The starting design was a 93-residue minibinder that lay against the YjcQ protein of Enterococcus malodoratus, using its second and fourth helices to make contact. Every structure and every effect on binding described here was predicted by computation, not measured.

Target sequence: MNYFNIYKLILDTINNSRPSNFQELLDLIDSSDEVSQIRKDLGDRSSIDFLQEITANLIEDGLVKGRTTGYMDGTLFDIEGLSTSGYLYLEQTKKVGVWDKIKKYAIEEGLEPTPKNISKLIARVAWD

Starting binder sequence: MTLEEIIDKVVEEEAKKLVKKKKKKGKKGITQEEIHKGVDEIEELTFKEAKKIDPDVKDLPTPDEVAKKYKGFNAWSLMKKFFAALQREIKKQ

Computed backbone of the complex, before any changes:
């Protein structure tokens, strides 16, 4: 599922390169295979919307420290880095088979790929 | 004036317009809908200006035909430029 691949890509990118806003994040992931695939699947406008939605979900899920767009904050996204939970998530995904477990549980439970459902699956896999 | 120079000018103008509008109407963030509308305006204005002065665009019938021929005119590239221009305008506040 493209959502999980992009979710992890964004976490990895924030961990490694510390973009402070969405434009810097886009510049860092622009050439990735994951982004190229979603641009083919969704088209450019919908792909940007999808990336913004995932970035906002990472903040809402508590894995990324930051704020969604605010006029007075000086950026559309204010990205401050990973939370402790974000670092722990990345450590768990390095374990063999963890990513496959996330996809497997989503299918088994018939869960729609909503931010809350994906957050629950990540937490569940992290405890297993 | 090149197509790239027309794009950059139109993007800066649209970013200023949107930030000024948001300042007058309150302090809410910029929405995905506002970004898309701004990019639509950038496409339209750029196409109009380019057809007037860029001989490579003059005979192209639609913005889509320009996008096929000029990689800097696709929605991805325009949105990236627009985000950068918006960030600059917001930080002037």
């Amino acid at each position: 599922m493209n959502y999980f691949n992009i979710y992890k890509l964004i976490l990895d990118t924030i961990n490694n390169s510390r973009p402070s806003n969405f434009q810097e994040l886009l510049d860092l992931i622009d050439s990735s295979d994951e982004v190229s695939q979603i641009r083919k699947d969704l088209g450019d406008r919908s792909s940007i919307d999808f990336l913004q939605e995932i970035t906002a979900n990472l903040i809402e899920d508590g894995l990324v420290k930051g704020r969604t767009t605010g006029y007075m904050d000086g950026t559309l996204f204010d990205i401050e880095g990973l939370s402790t939970s974000g670092y722990l998530y990345l450590e768990q995904t390095k374990k063999v088979g963890v990513w496959d477990k996330i996809k497997k549980y989503a299918i088994e439970e018939g869960l729609e790929p909503t931010p809350k459902n994906i957050s629950k699956l990540i937490a569940r896999v992290a405890w297993d | 004036m090149t197509l790239e120079e027309i794009i950059d000018k139109v993007v800066e103008e649209e970013a200023k317009k949107l930030v000024k509008k948001k300042k007058k109407k309150g302090k809410k963030g910029i929405t995905q809908e506002e970004i898309h509308k701004g990019v639509d305006e950038i496409e339209e204005l750029t196409f109009k200006e380019a057809k007037k002065i860029d001989p490579d665009v003059k005979d192209l019938p639609t913005p889509d035909e320009v996008a096929k021929k000029y990689k800097g005119f696709n929605a991805w590239s325009l949105m990236k430029k627009f985000f950068a221009a918006l960030q600059r305008e917001i930080k002037k506040q």

The binder's second helix supplied mostly polar contacts. Its Asp40 and Glu43 formed salt bridges with target Arg45, Val39 rested against that same arginine, and Gln32 and His36 hydrogen-bonded to target Gln52 and Asp49, respectively.

The fourth helix supplied most of the nonpolar contacts. Binder Trp76 sat among target Leu26, Val35, Arg39, Asp44, Ile48 and Leu51, with binder Met79 and Phe83 extending the patch. Alongside them, binder Lys80 paired with target Asp27 and Asp30. Each candidate was made from the working design, meaning the best so far, and compared with it.

The first candidate carried K23I and N74T and was predicted to bind better. In the binder's first helix, Lys23 had made no lasting contact, whereas Ile23 leaned on target Tyr71, a reasonable pairing of hydrocarbon and aromatic ring. Binder Thr74, in a loop, only grazed target Arg39 and Asp44, as the asparagine had. The contacts suggested a role for the isoleucine, but the replacements were not tested separately. Both entered the working design.

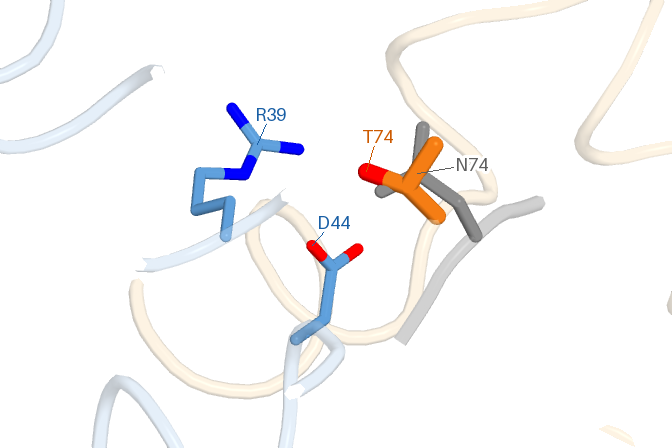
N74T beside target Arg39 and Asp44, with the old side chain in gray, the new one in orange and target residues in blue. Only one of the repeated predictions is pictured each time, with dashes for its possible hydrogen bonds; the description keeps to bonds found in a majority of the models.

With K27E and A75P, predicted binding was essentially unchanged. Binder loop residue 27 stayed at the fringe, brushing target Met72 instead of Tyr71. Early in the fourth helix, where proline is easier to accommodate than in mid-helix, binder Pro75 met target Asp44 more fully than alanine had. Neither replacement was kept.

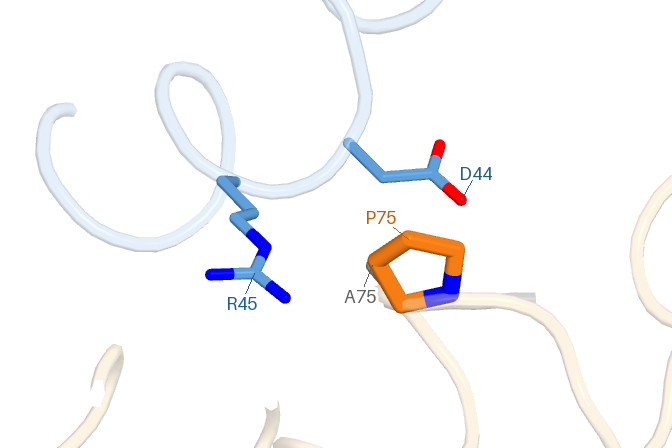
A75P with target Asp44 and Arg45.

The single replacement F83Y was expected to enhance affinity. The binder's ring still lay against target Phe22, Ile48 and Leu76, but exchanged Leu26 for Gln52. Tyrosine adds a hydroxyl to an aromatic ring, which plausibly suited a nonpolar patch with a polar rim. Elsewhere, binder Gln32 gained a hydrogen bond to target Glu53, and binder Lys91 reached target Thr69 and formed a salt bridge with Asp78. This candidate became the working design.

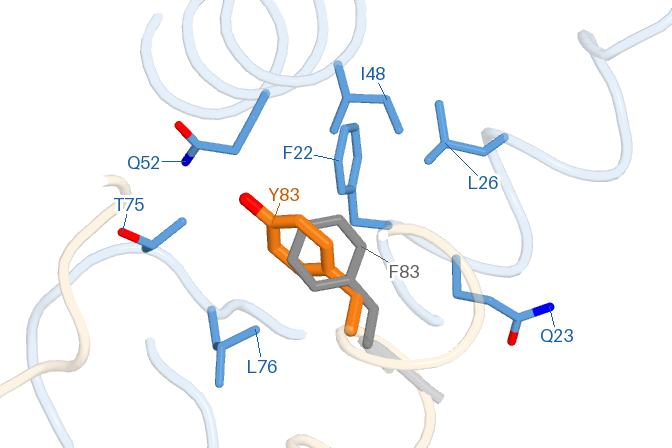
F83Y among target Phe22, Leu26, Ile48, Gln52 and Leu76.

Combining Q32P, A75P, Y83L and Q87E made the design far less likely to bind, by the model. Proline at binder position 32 could not keep the glutamine's hydrogen bonds to target Asp49, Gln52 and Glu53. Binder Leu83 touched target Gln23 in place of the tyrosine's usual partners. Binder Gln87 had bonded to target Thr69, Asp78 and the Phe77 backbone, while glutamate bonded to Asn21 instead, perhaps repelled by the aspartate. No single loss could take the blame, and the set was discarded.

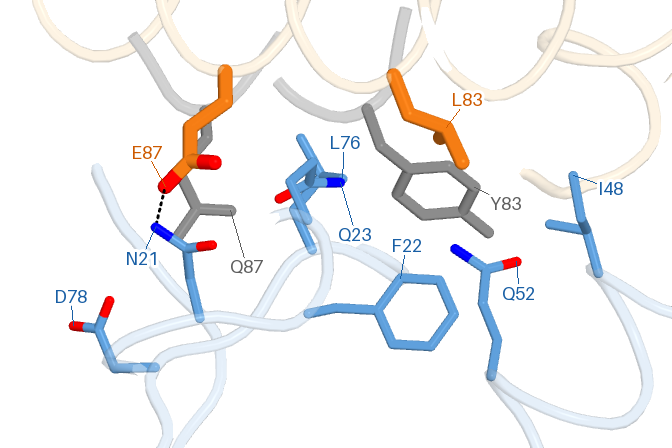
Y83L and Q87E with target Asn21, Phe22, Gln23, Ile48 and Asp78.

A candidate with K27E, K80R, Y83L and I90M was predicted to bind much worse. Binder Arg80 preserved the salt bridges to target Asp27 and Asp30, but binder Leu83 fell short of target Ile48 and Gln52. Binder Met90 traded target Thr69 and Leu76 for Tyr71, and binder Glu27 lost the lysine's contact with target Met72. A backbone-to-backbone hydrogen bond between binder Ile30 and target Thr75 also disappeared. Leucine at 83 was again a suspect, though never isolated, and the working design stood.

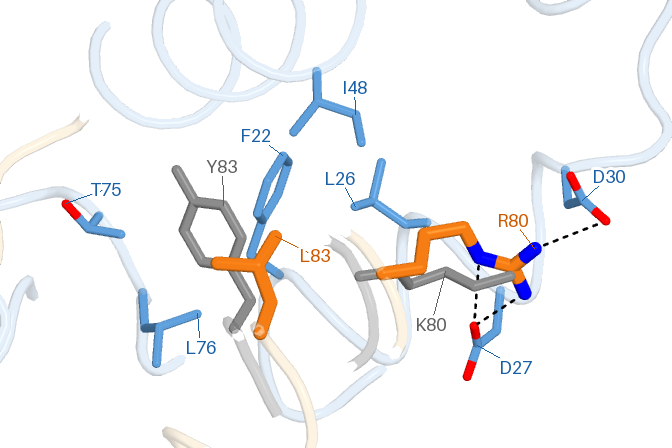
K80R and Y83L near target Phe22, Asp27, Asp30, Ile48 and Leu76.

Together, K27E, Y83F, A84G and Q87H left the expected affinity about where it was. Binder Phe83 retained the tyrosine's partners, and binder His87 kept hydrogen bonds to target Thr69 and Asp78, though not to the Phe77 backbone. Binder Gly84 and Glu27 made only faint contact, while binder Ile23 and Ile30 settled against target Tyr71 and Met72. Preserving an aromatic ring at 83 and a hydrogen-bond donor at 87 may have made this set tolerable. It was not carried forward.

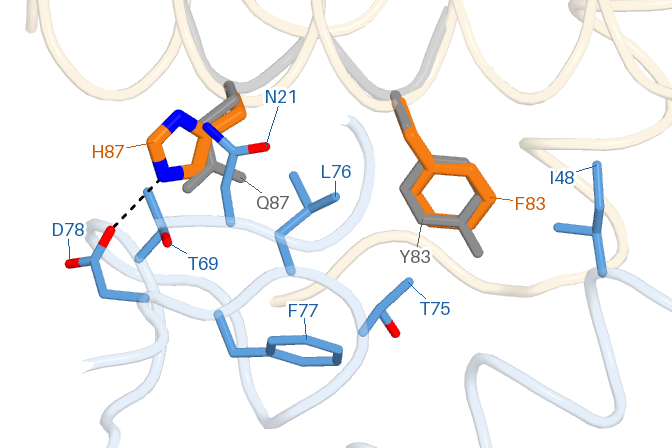
Y83F and Q87H with target Asn21, Ile48, Thr69, Leu76 and Asp78.

The set I23P, D40P, Q87R and I90T was expected to reduce affinity sharply and was dropped. The binder could not be placed reliably on the target, so its new contacts were unknown. Both prolines fell within helices, where they tend to disrupt backbone hydrogen bonding, and one removed a salt bridge to target Arg45. The other replacements altered the binder's polar link to target Asp78 and its nonpolar contact with Met72 and Leu76. Any of these might have contributed.

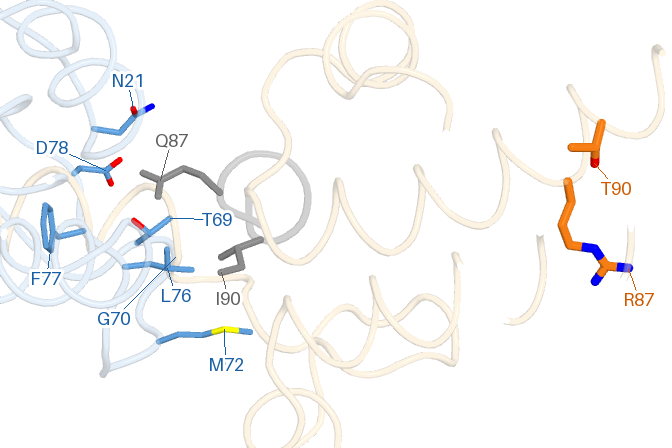
Q87R and I90T, with the variant laid onto the earlier design's pose, near target Thr69, Met72, Leu76 and Asp78.

After Q32H, I35S, H36R and M79L, the model rated binding as far less likely, and it gave no trustworthy arrangement of the complex. In the working design, binder Gln32 and His36 had shared a hydrogen-bond network over target Arg45, Asp49, Gln52 and Glu53, and binder Met79 had lain across target Arg45 and Ile48. Binder Ile35 had scarcely reached the target, so serine there may have disturbed the binder's own packing. None of these replacements was retained.

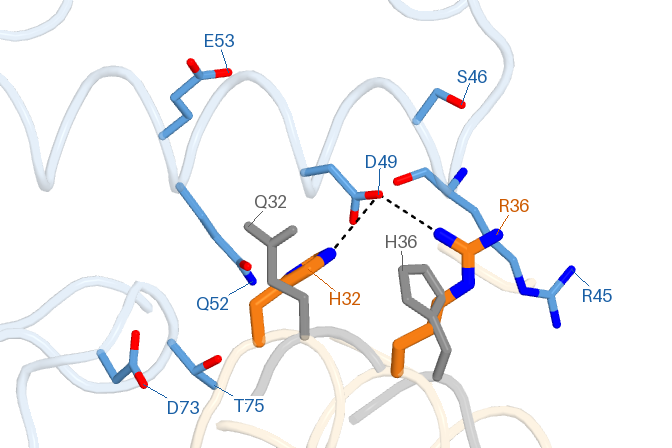
Q32H and H36R with target Arg45, Asp49, Gln52 and Glu53.

Y83K, on its own, gave a candidate predicted to bind much worse. The binder's lysine touched target Ile48 and hydrogen-bonded to Gln52, but gave up Phe22 and Leu76, and binder Ile30 lost its bonds to target Thr75. Here the outcome belonged to one position. A flexible, charged chain apparently could not substitute for a broad ring on this largely nonpolar surface, even with a new hydrogen bond. Tyrosine stayed.

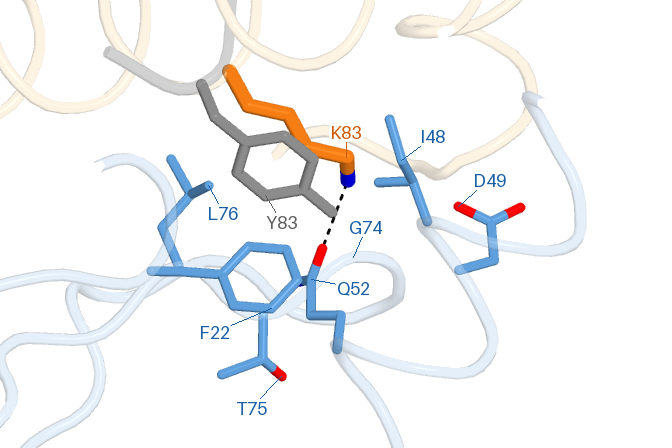
Y83K among target Phe22, Ile48, Gln52 and Leu76.

For I23W, W76Y, M79I and K80V, the expected result was a large reduction in affinity, with no dependable structure of the complex. Binder Ile23 had been peripheral, but the other replacements lay at the center of the fourth helix's contact. Tyrosine offered a smaller ring than Trp76, and valine could not reproduce the salt bridges from binder Lys80 to target Asp27 and Asp30. Isoleucine and valine also branch close to the backbone, which may have strained the helix. The candidate was set aside.

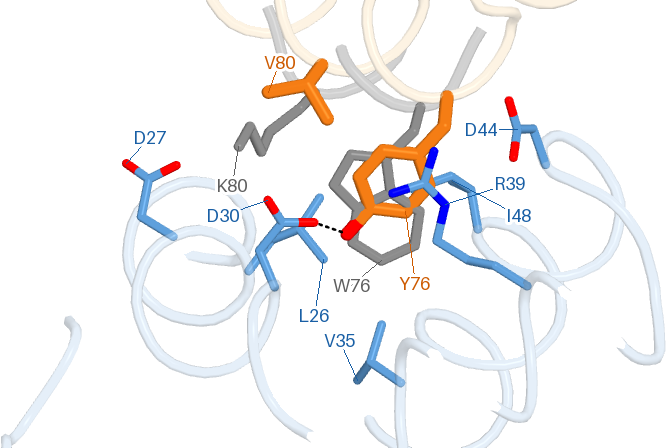
W76Y and K80V with target Leu26, Asp27, Asp30, Val35 and Ile48.

The candidate bearing K27R, D40S, T74Y and W76Y was far less likely to bind, by the model, and was not adopted. Its placement was too uncertain for contacts to be read. Serine removed a charge that had faced target Arg45, while binder loop positions 27 and 74 both grew larger. The recurrence of W76Y suggested that the site around target Leu26, Val35 and Ile48 preferred tryptophan, although other replacements accompanied it both times.

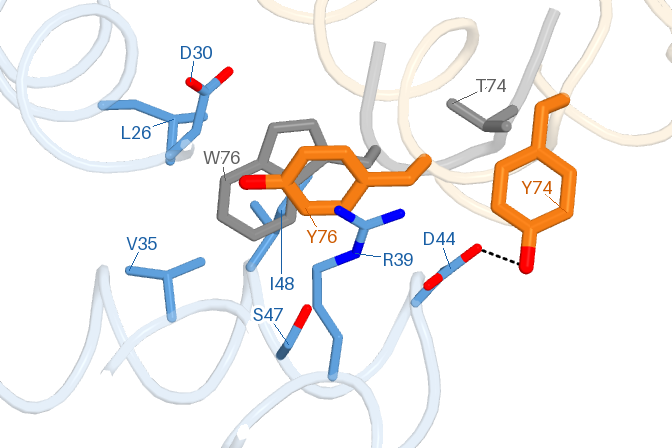
W76Y and T74Y near target Leu26, Val35, Arg39, Asp44 and Ile48.

A84G alone made no appreciable difference to predicted binding. Removing the binder's methyl group weakened its contact with target Gln23, and binder Gln87 picked up target Asn21. Hydrogen bonds from binder Gln32 to the target's Asp49 backbone and from binder His36 to target Arg45 also vanished, which suggested that they were not indispensable. The working design kept alanine.

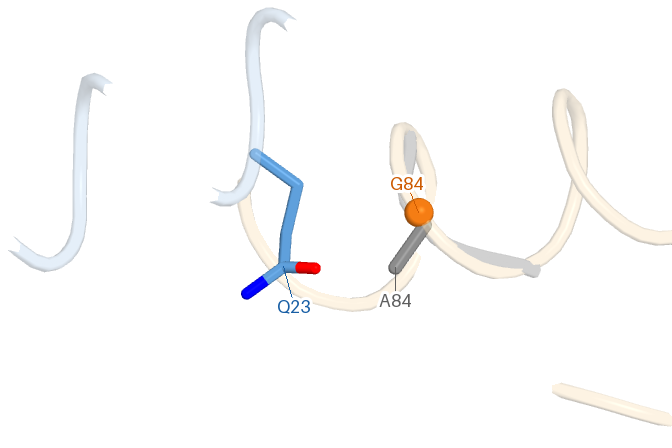
A84G beside target Gln23.

G29A, E43D, A75P and A84P were together expected to reduce affinity greatly. Binder Gly29 had bonded through its backbone to target Asp73, whereas alanine lay against Tyr71, and neighboring binder Ile30 lost its bonds to target Thr75. Binder Asp43 kept the glutamate's charge but, being shorter, apparently could not reach target Arg45. Binder Pro84 lost target Gln23 and may have distorted the fourth helix. With several possible causes unresolved, the set was rejected.

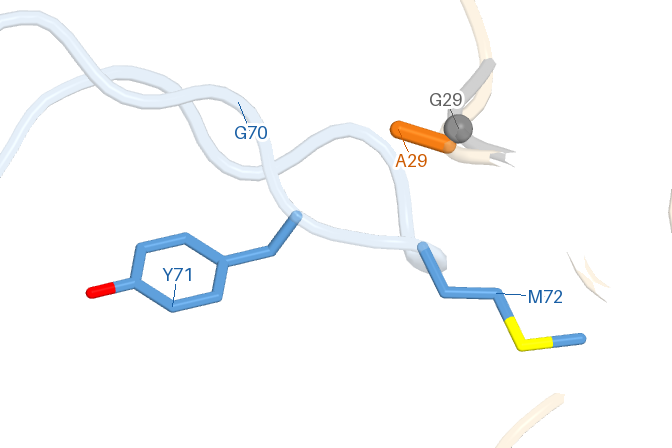
G29A, with the old binder laid onto the new pose, near target Gly70, Tyr71 and Met72.

With only I35Y, the binder was predicted to bind far worse. Isoleucine in the second helix had just skimmed target Thr75, and tyrosine pressed against it. However, binder Ile30 lost its backbone pairing with that threonine, and binder Gln32 rearranged its bonding to target Asp49 and lost its bond to Glu53. The larger side chain probably crowded its surroundings, so more contact at one position did not mean a better interface. Isoleucine remained.

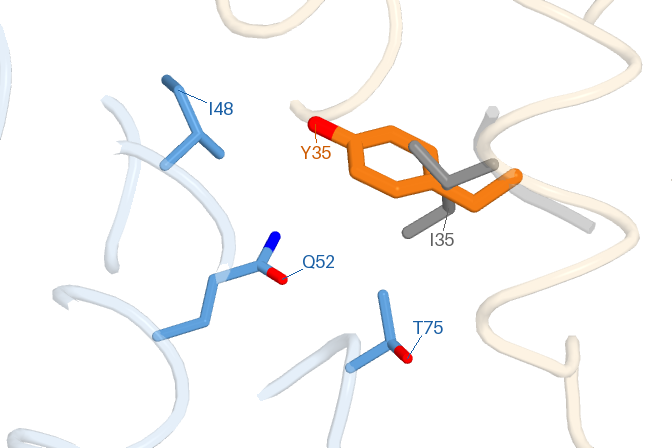
I35Y with target Ile48, Gln52 and Thr75.

A candidate combining D40N, T74V, Y83F and K91R was much less likely to bind, by the model, and had no reliable bound structure. Asparagine removed a charge opposite target Arg45, valine and phenylalanine each removed a hydroxyl, and arginine reshaped the binder's partner for target Asp78. Phenylalanine had been tolerated at 83 before, so the lost salt bridge was a plausible contributor, but the contacts could not settle the cause. The working design was unchanged.

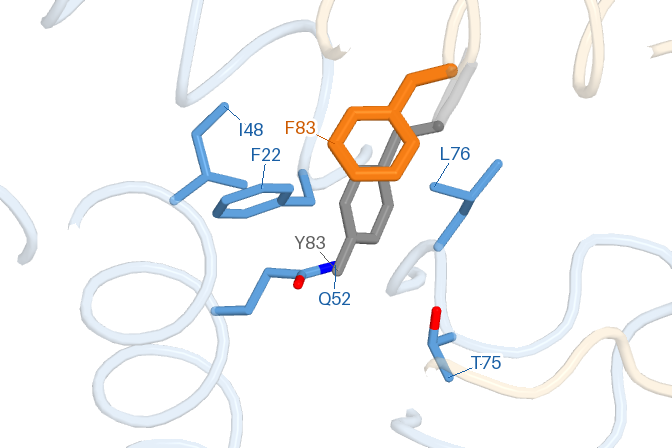
Y83F among target Phe22, Ile48, Gln52 and Leu76.

The lone replacement L86F was expected to reduce affinity severely. On the binder's fourth helix, phenylalanine made fuller contact with target Leu76 than leucine had, and binder Ile30 reached it too. Across the interface, however, binder His36 no longer rested on target Arg45 and Asp49 and lost a hydrogen bond to the arginine. The added bulk may have shifted how the second helix sat. Leucine was retained.

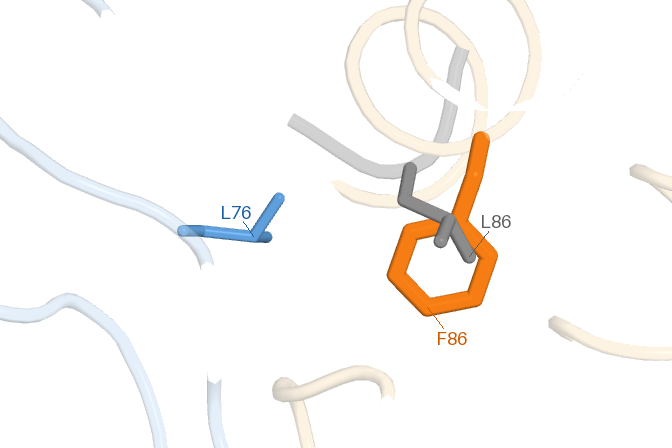
L86F beside target Leu76.

With G29K, Q32F, A75P and I90V, the candidate was predicted to bind better. Binder Lys29 lay against target Asp73, while binder Lys28 took over the backbone pairing with it. Binder Phe32 gave up the glutamine's hydrogen bonds and set its ring against target Asp49 and Gln52. Binder Pro75 met target Asp44, and binder Val90 kept the isoleucine's partners while adding target Gly70. Binder Ile23 and Ile30 also engaged target Tyr71 and Met72. The added packing may have outweighed the lost hydrogen bonds, including the backbone pairing with target Thr75, but no replacement could be credited alone. All four were carried forward.

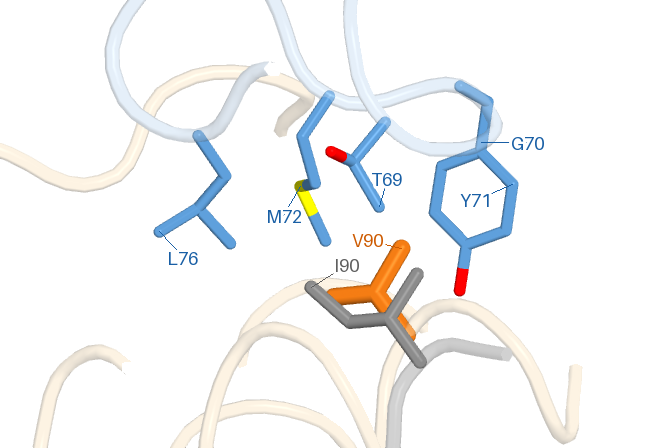
I90V among target Thr69, Gly70, Tyr71, Met72 and Leu76.

That candidate was the best overall. It differed from the start by K23I, G29K, Q32F, N74T, A75P, F83Y and I90V, had a confidently modelled interface, and was predicted to bind far better than the starting design.

Final binder sequence: MTLEEIIDKVVEEEAKKLVKKKIKKGKKKITFEEIHKGVDEIEELTFKEAKKIDPDVKDLPTPDEVAKKYKGFTPWSLMKKFYAALQREVKKQ

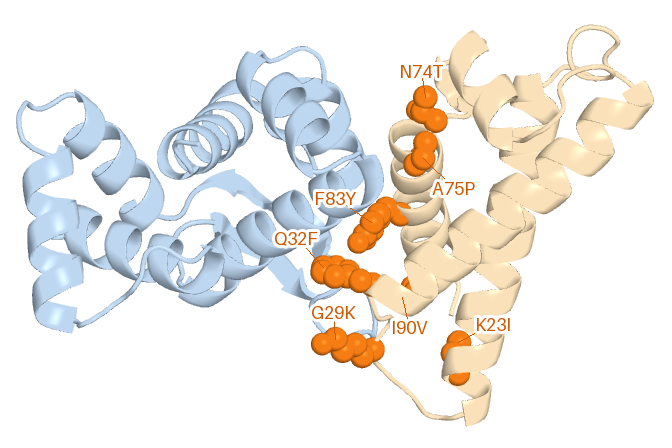
The whole final complex, with the target in pale blue, the binder in pale orange and the side chains that differ from the start as orange spheres.

Overall, the predictions favored a binder with two aromatic anchors on its fourth helix: tryptophan at 76 against target Leu26, Val35, Ile48 and Leu51, and tyrosine at 83 against target Phe22, Ile48, Gln52 and Leu76. The evidence was most direct at 83, where tyrosine improved on phenylalanine and lysine did much worse. Around these anchors, the favored designs matched the target's charges, with binder Asp40 and Glu43 facing target Arg45, binder Lys80 facing target Asp27 and Asp30, and binder Lys91 and a hydrogen-bond donor at 87 facing target Asp78. At the edges they used moderate nonpolar side chains at binder positions 23, 30 and 90, and accommodated phenylalanine at 32 and proline at 75.

The predictions argued clearly against lysine at binder position 83 and against added aromatic bulk at 35 or 86. Less directly, because the replacements came in groups, they argued against leucine at 83, a smaller ring at 76, prolines in mid-helix, and shortening or neutralizing the acids that reached target Arg45.